Client: How does a minibinder grip a site that mixes backbone hydrogen-bonding groups, charged side chains and exposed hydrophobic patches? The target is the catalytic domain of Mycobacterium tuberculosis L,D-transpeptidase 1.

Target sequence: LIGVASISAHTFTVSRNGEVLRTMPASLGKPSRPTPIGSFHAMSKERTVVMDSRTIGIPLNSSDGYLLTAHYAVRVTWSGVYVHSAPWSVNSQGYANVSHGCINLSPDNAAWYFDAVTVGDPIEVV

Starting binder, 67 residues: MKIQLDKDKILNAFTTEDEDGNTEKEVVAKEPIIDEDGDIYYKLFYIDSYDEETGIYYALKPELVKQ

Predicted complex (target, then binder):
């Protein structure tokens, strides 16, 4: 499997052997927190990832505070970029980049990719 | 061996649950390590314990992970 996340098109397109299997609406990192461009791969598959700024001493009410639960998460970078289910941003998926760097998919699309992907499969961000 | 984590040098923290239901608490250090070939590595710490009275996390020795 090869996944291609397009910052400008707001899509995550998955293909196998040169055939497109699915083009999914996506919301990537907002301009101040961009998703890194480059060649990556699926590093791990996690049913759930919790990102809680309080664990590093940042209060939730701070401008830098965050509390996020991501389901069907596929890790792209060790620093914390994931492809994951993001029901909160479905209205932005395909239209605008609103995340803090992660690649946000609808729950159904995230589950589909999570089930299909193998660790080591390429993930490109363009 | 337990290492006290300096919160000023932490980029991100995660609690993960893998496909088998195993959970981990992990912390990634802010500064990546770039070797002479241009390869990028991060220091990844696994959280061993948390002292609620002091607010201090204790982690195992870091693992270098290749981006």
């Amino acid at each position: 499997l090869i996944g291609v996340a397009s910052i400008s098109a707001h899509t995550f397109t998955v293909s196998r052997n040169g055939e497109v299997l699915r083009t999914m609406p996506a919301s990537l990192g907002k301009p101040s927190r961009p998703t890194p461009i480059g060649s990556f791969h699926a590093m791990s598959k996690e049913r759930t990832v919790v990102m809680d700024s309080r664990t590093i001493g940042i209060p939730l009410n701070s401008s830098d505070g965050y509390l996020l639960t991501a389901h069907y998460a596929v890790r792209v970078t060790w620093s914390g970029v994931y492809v994951h289910s993001a029901p909160w941003s479905v209205n932005s998926q395909g239209y605008a980049n609103v995340s803090h760097g992660c690649i946000n998919l609808s729950p159904d699309n995230a589950a589909w990719y999570f089930d299909a992907v193998t660790v080591g499969d390429p993930i490109e961000v363009v | 061996m337990k290492i006290q984590l300096d919160k000023d040098k932490i980029l991100n923290a995660f609690t993960t649950e893998d496909e088998d239901g195993n959970t981990e608490k992990e912390v990634v250090a802010k500064e990546p390590i770039i070797d002479e070939d241009g390869d990028i590595y991060y220091k990844l710490f696994y959280i061993d314990s948390y002292d609620e009275e002091t607010g201090i996390y204790y982690a195992l020795k870091p693992e270098l992970v290749k981006q």

Consultant: Polar groups need partners to replace the water they lose, and hydrophobic ones need a close fit. All structures and binding changes here are computed predictions, not observations.

Client: Take Leu11His/Gly21Lys/Gln67His in the binder. Leu11 rests on target Ser79, and Gly21 grazes target Arg47. Gln67 touches target Thr77 and hydrogen-bonds to the target backbone at Val76 and Trp78.

Consultant: This variant is predicted to bind worse than the start, with no reliable bound arrangement. Losing the glutamine's bonds may contribute, but the three effects cannot be separated.

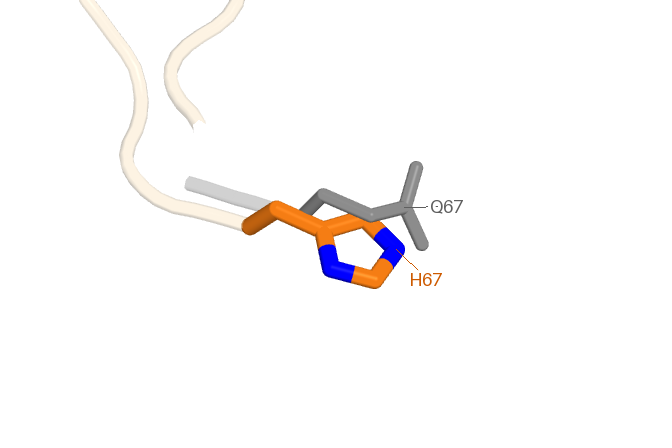
Close-up of Gln67His, with the old side chain gray, the new one orange and target residues, wherever drawn, blue. Dashes in these pictures mark polar contacts in a single prediction; the discussion ignores those that don't recur across predictions.

Client: What about Asp18Trp? The backbone of Asp18, in the binder's second strand, hydrogen-bonds to target Glu46 and Arg47.

Consultant: It is predicted to impair binding, and the binder's placement becomes uncertain. A bulky indole may fit poorly beside those charged residues.

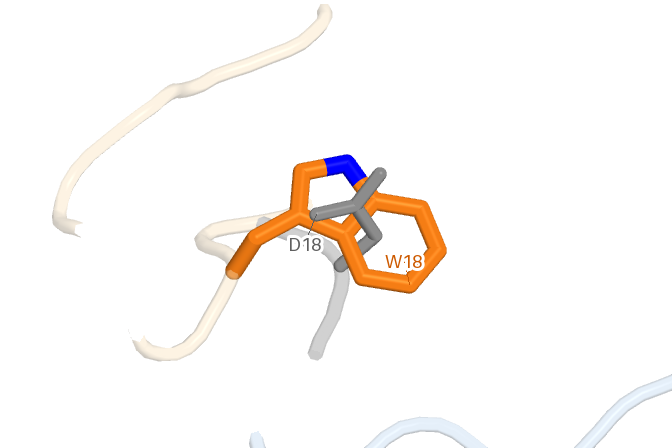
Close-up of Asp18Trp, with the old binder overlaid on the new pose.

Client: And Thr16Ile/Val65Trp? Thr16 lies against target Glu46 and Val49, and Val65 against target Trp78.

Consultant: The pair is predicted to bind worse. No trustworthy contacts emerge; either larger side chain could be crowding its neighbors.

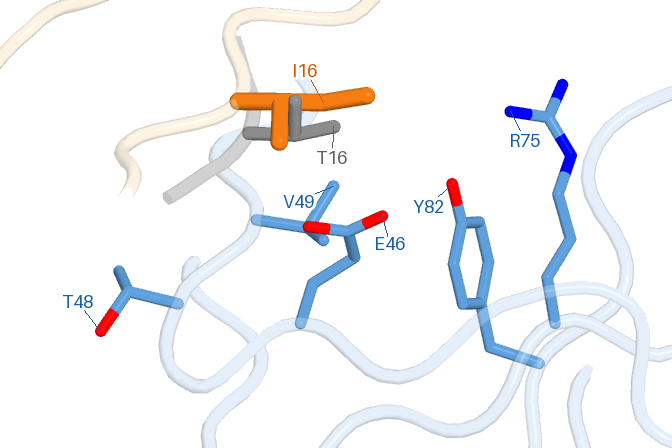
Thr16Ile among target Glu46, Thr48, Val49, Arg75 and Tyr82.

Client: How does Asp18Tyr/Asp20Gln fare? Asp18 has those backbone bonds, while Asp20, in a loop, brushes target Arg47.

Consultant: Predicted binding is worse, with no dependable pose, so the start remains the current lead. Another large ring at position 18 may be awkward, or removing negative charge near the arginine may cost attraction.

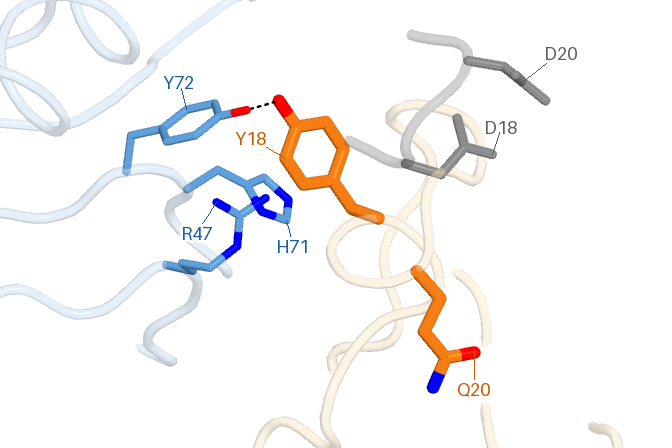
Overlay of Asp18Tyr/Asp20Gln, with target Arg47, His71 and Tyr72.

Client: What does Thr16Ile do alone, at that contact with target Glu46 and Val49?

Consultant: It is predicted to improve binding and becomes the current lead. Isoleucine keeps both contacts, although binder Asp18 loses its backbone bond to target Glu46. A wholly hydrocarbon side chain probably suits the target valine better. This also implicates Val65Trp in the earlier pair.

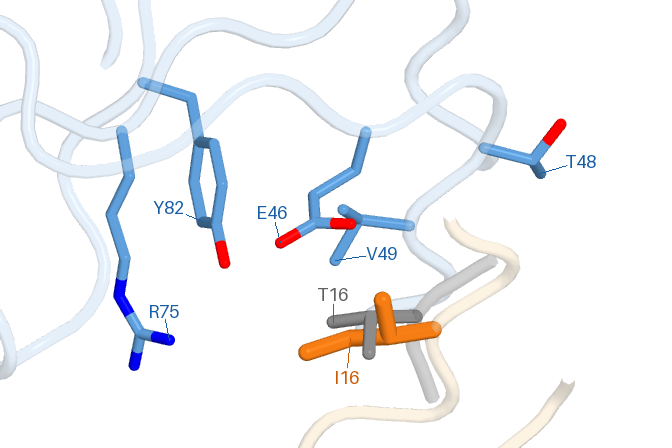
Thr16Ile beside target Glu46, Thr48, Val49, Arg75 and Tyr82.

Client: Consider Gln4Lys/Lys7Ile/Glu24Tyr. Loop residue Lys7 skims target Ile56 and Gly57; the other two have no lasting contact.

Consultant: This variant is predicted to bind better, and all three substitutions carry forward. Lys4 and Ile7 make no persistent contact, Tyr24 just reaches target Glu46, and binder Gln67 gains packing against target Met43. These small shifts do not clearly explain the gain.

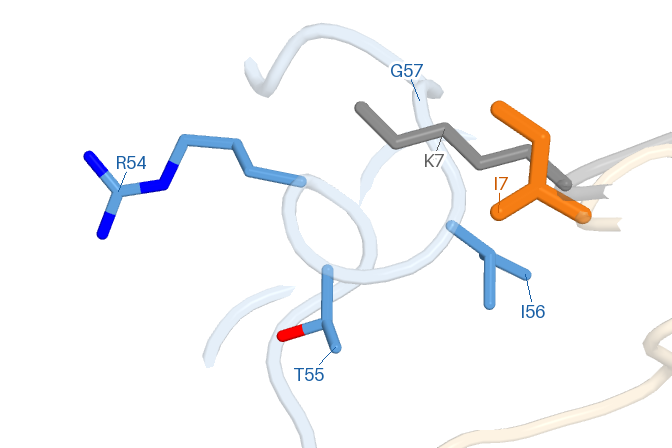
Lys7Ile with target Arg54, Thr55, Ile56 and Gly57.

Client: What of Asn12Trp/Ala13His/Val28Leu? Asn12 hydrogen-bonds to the target's Tyr66 and Ser79 backbone, Ala13 sits on target Thr55, and Val28 grazes target Trp78 and Ser79.

Consultant: Together they are predicted to impair binding severely, leaving no credible pose. All three add bulk, so crowding is plausible, though no single culprit is isolated.

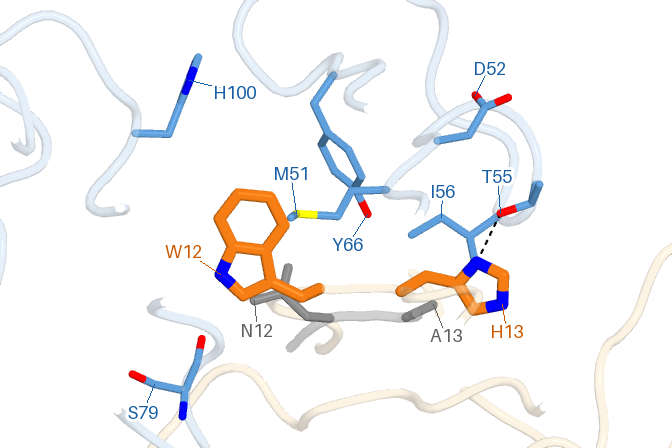
Asn12Trp/Ala13His with target Met51, Thr55, Ile56, Tyr66 and Ser79.

Client: And Glu19Val/Val28Glu/Leu44Tyr? Loop residue Glu19 touches target Phe114 and forms a salt bridge with target Lys45. Val28 has its glancing contacts, and Leu44 leans on target Trp78.

Consultant: The variant is predicted to bind far worse and cannot be placed reliably. It removes a salt-bridging charge and brings polar groups toward the tryptophan; either could be costly.

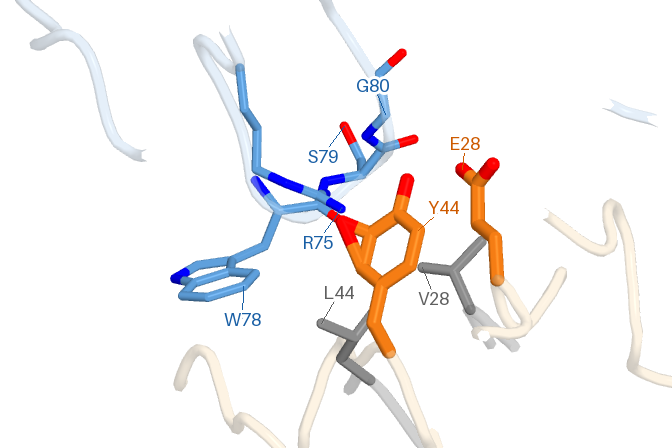
Overlay of Val28Glu/Leu44Tyr, with target Arg75, Trp78, Ser79 and Gly80.

Client: What about Asp6Lys/Val27Ala? Neither Asp6, in a loop, nor Val27, in the third strand, consistently meets the target.

Consultant: The pair is predicted to improve binding and joins the current lead. Neither new residue makes steady contact. However, binder Ile7 now packs against target Thr55, and binder Ala13 trades packing on that threonine for a backbone hydrogen bond. The benefit may be indirect, through charge or a small repositioning.

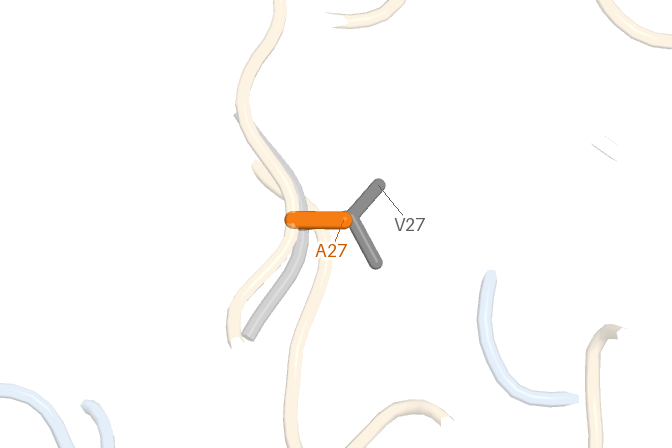
Close-up of Val27Ala, with no target residue near enough to draw.

Client: How about Ile7Thr/Asp18Ala? Ile7 rests on target Thr55 and Ile56, while Asp18 now only brushes target Glu46 and Arg47.

Consultant: Predicted binding is essentially unchanged, so the current lead stays. Thr7 retains only the Ile56 contact, and Ala18 remains peripheral. Binder Thr15 gains packing on target Val50, while binder Gln67 loses target Met43. Position 18 seems not to need its charge here, suggesting bulk as the earlier problem.

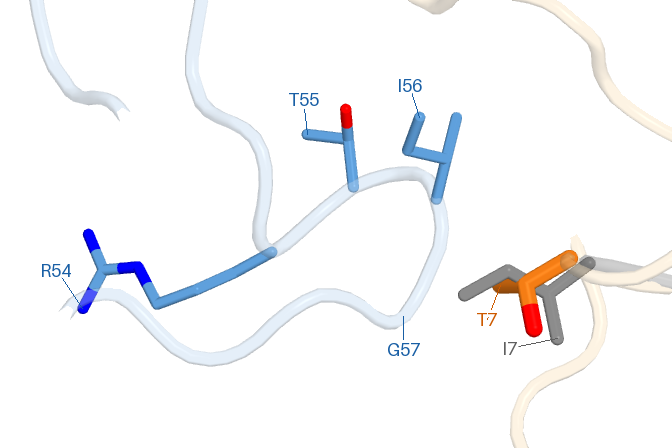
Ile7Thr with target Arg54, Thr55, Ile56 and Gly57.

Client: And Gln67Ala? This terminal glutamine contacts target Met43 and Thr77 and bonds to the target backbone at Val76 and Trp78.

Consultant: That substitution alone is predicted to impair binding greatly, and no convincing pose remains. Alanine has neither the reach nor the amide for those interactions, which probably anchor this end of the binder.

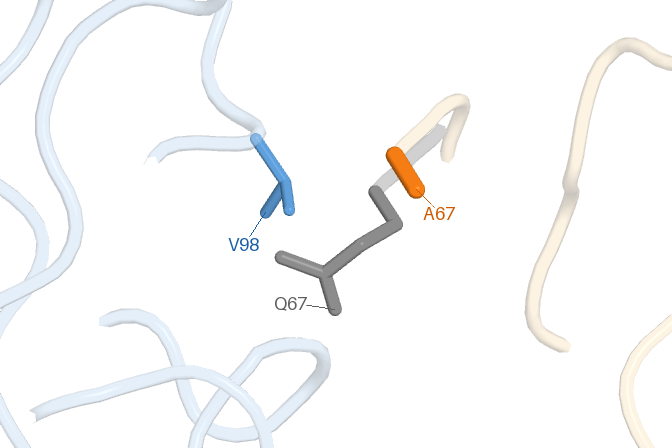
Overlay of Gln67Ala, with target Val98.

Client: What happens with Ile7Thr/Ile16Glu? Ile7 meets target Thr55 and Ile56, and Ile16 meets target Glu46 and Val49.

Consultant: It is predicted to bind far worse, with uncertain placement. Since Ile7Thr is tolerated alongside Asp18Ala, suspicion falls on Glu16, whose carboxylate would face another acid and a hydrophobic valine.

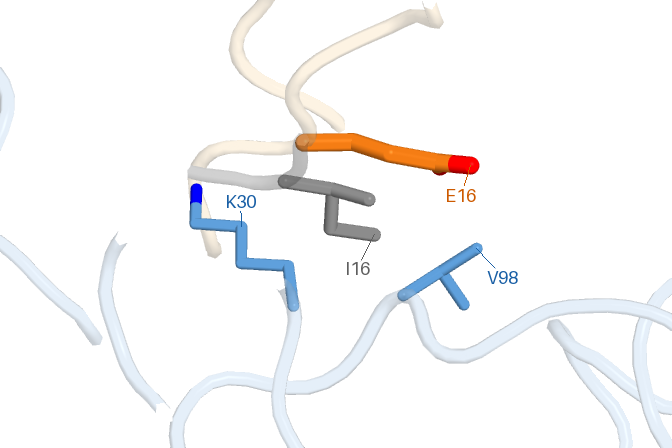
Overlay of Ile16Glu, with target Lys30 and Val98.

Client: And Ile7Glu/Glu26Ala? Ile7 has the same packing, and Glu26, in the third strand, forms a salt bridge with target Arg75.

Consultant: Much worse binding is predicted, without a dependable pose. A charge beside target Ile56, the loss of the arginine's partner, or both could be responsible.

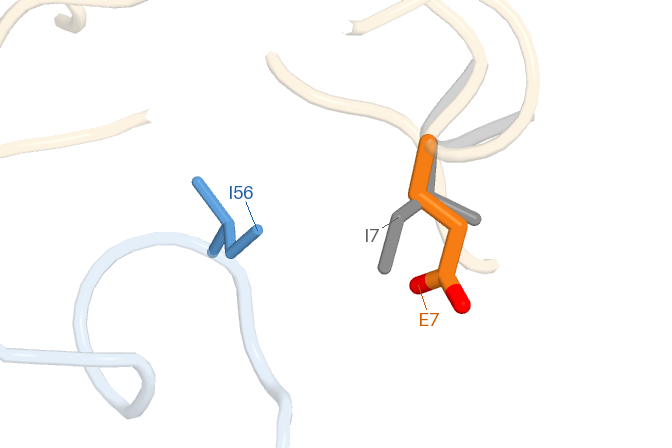
Overlay of Ile7Glu, with target Ile56.

Client: Consider Asn12Lys/Glu17His/Glu26Gln. Asn12 now bonds to the target backbone at Trp78 and Ser79. Glu17 pairs backbones with target Arg47 and Thr48, and also packs and forms a salt bridge with that arginine. Glu26 bridges to target Arg75.

Consultant: This variant is predicted to bind slightly better and becomes the current lead. Lys12 lies against target Met51 and Tyr66, probably using its hydrocarbon stem. His17 keeps the backbone pairing and packs against target Thr48, while Gln26 hydrogen-bonds to target Arg75. Binder Ala13 shifts its backbone bond to target Tyr66. Both salt bridges seem replaceable in this combination, though no substitution earns individual credit.

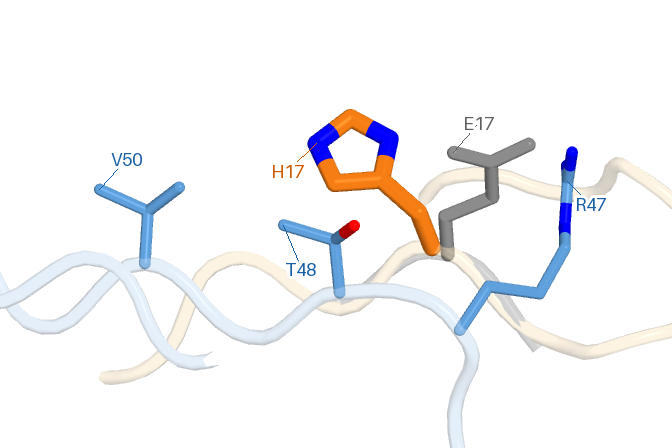
Glu17His with target Arg47, Thr48 and Val50.

Client: What about Ile7Tyr/Lys12Phe/Val28Leu? Ile7 touches target Ile56, Lys12 target Met51 and Tyr66, and Val28 target Ser79.

Consultant: They are predicted to impair binding sharply. The new residues keep those contacts and Leu28 adds target Trp78, but binder Tyr42 loses target Trp78 and Ser79, and binder Gln67 loses target Met43. Despite some new packing elsewhere, the larger side chains may displace more useful contacts.

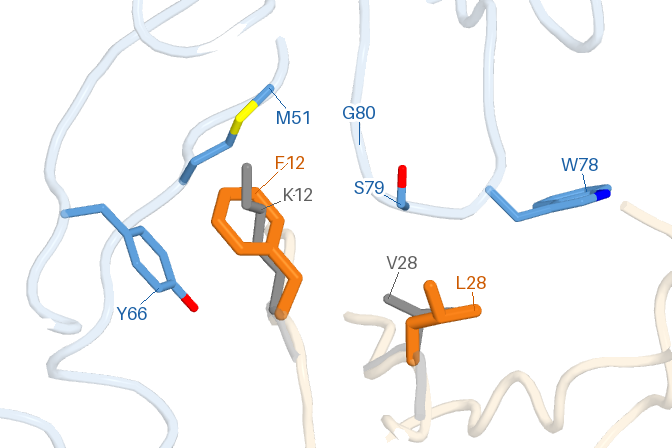
Lys12Phe/Val28Leu with target Met51, Tyr66, Trp78, Ser79 and Gly80.

Client: Which design comes out best overall?

Consultant: The one carrying Gln4Lys/Asp6Lys/Lys7Ile/Asn12Lys/Thr16Ile/Glu17His/Glu24Tyr/Glu26Gln/Val27Ala. It is predicted to bind far better than the start, with moderate confidence in its interface.

Final sequence: MKIKLKIDKILKAFTIHDEDGNTYKQAVAKEPIIDEDGDIYYKLFYIDSYDEETGIYYALKPELVKQ

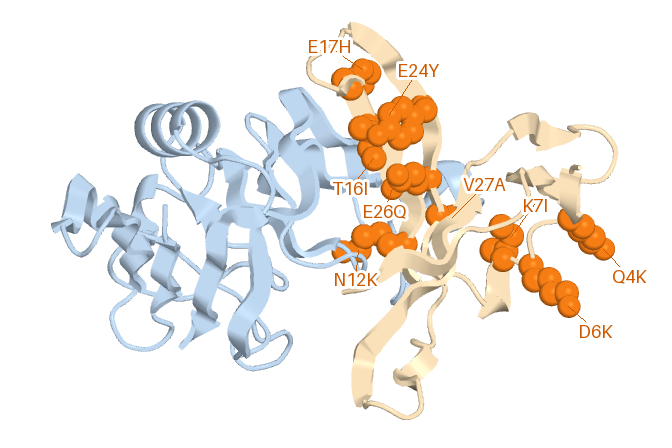
The final complex, with the target pale blue, the binder pale orange and changed side chains as orange spheres.

Client: So what does this target want from a binder?

Consultant: The predictions favor a strand whose positions 15 and 17 pair with the target backbone at Val50, Thr48 and Arg47, with hydrophobic Phe14 and Ile16 covering target Val49. They favor binder Tyr42, Leu44 and Val65 around target Trp78, and glutamine at position 67 to bond with the nearby backbone. Lysine fits at binder position 12, isoleucine or threonine at 7, and a polar partner for target Arg75 at 26.

They disfavor shortening Gln67 to alanine, large rings at binder positions 18 and 65, and probably an acid at 16. Aromatics at 12 and leucine at 28 also look risky, although that evidence comes only from combined substitutions.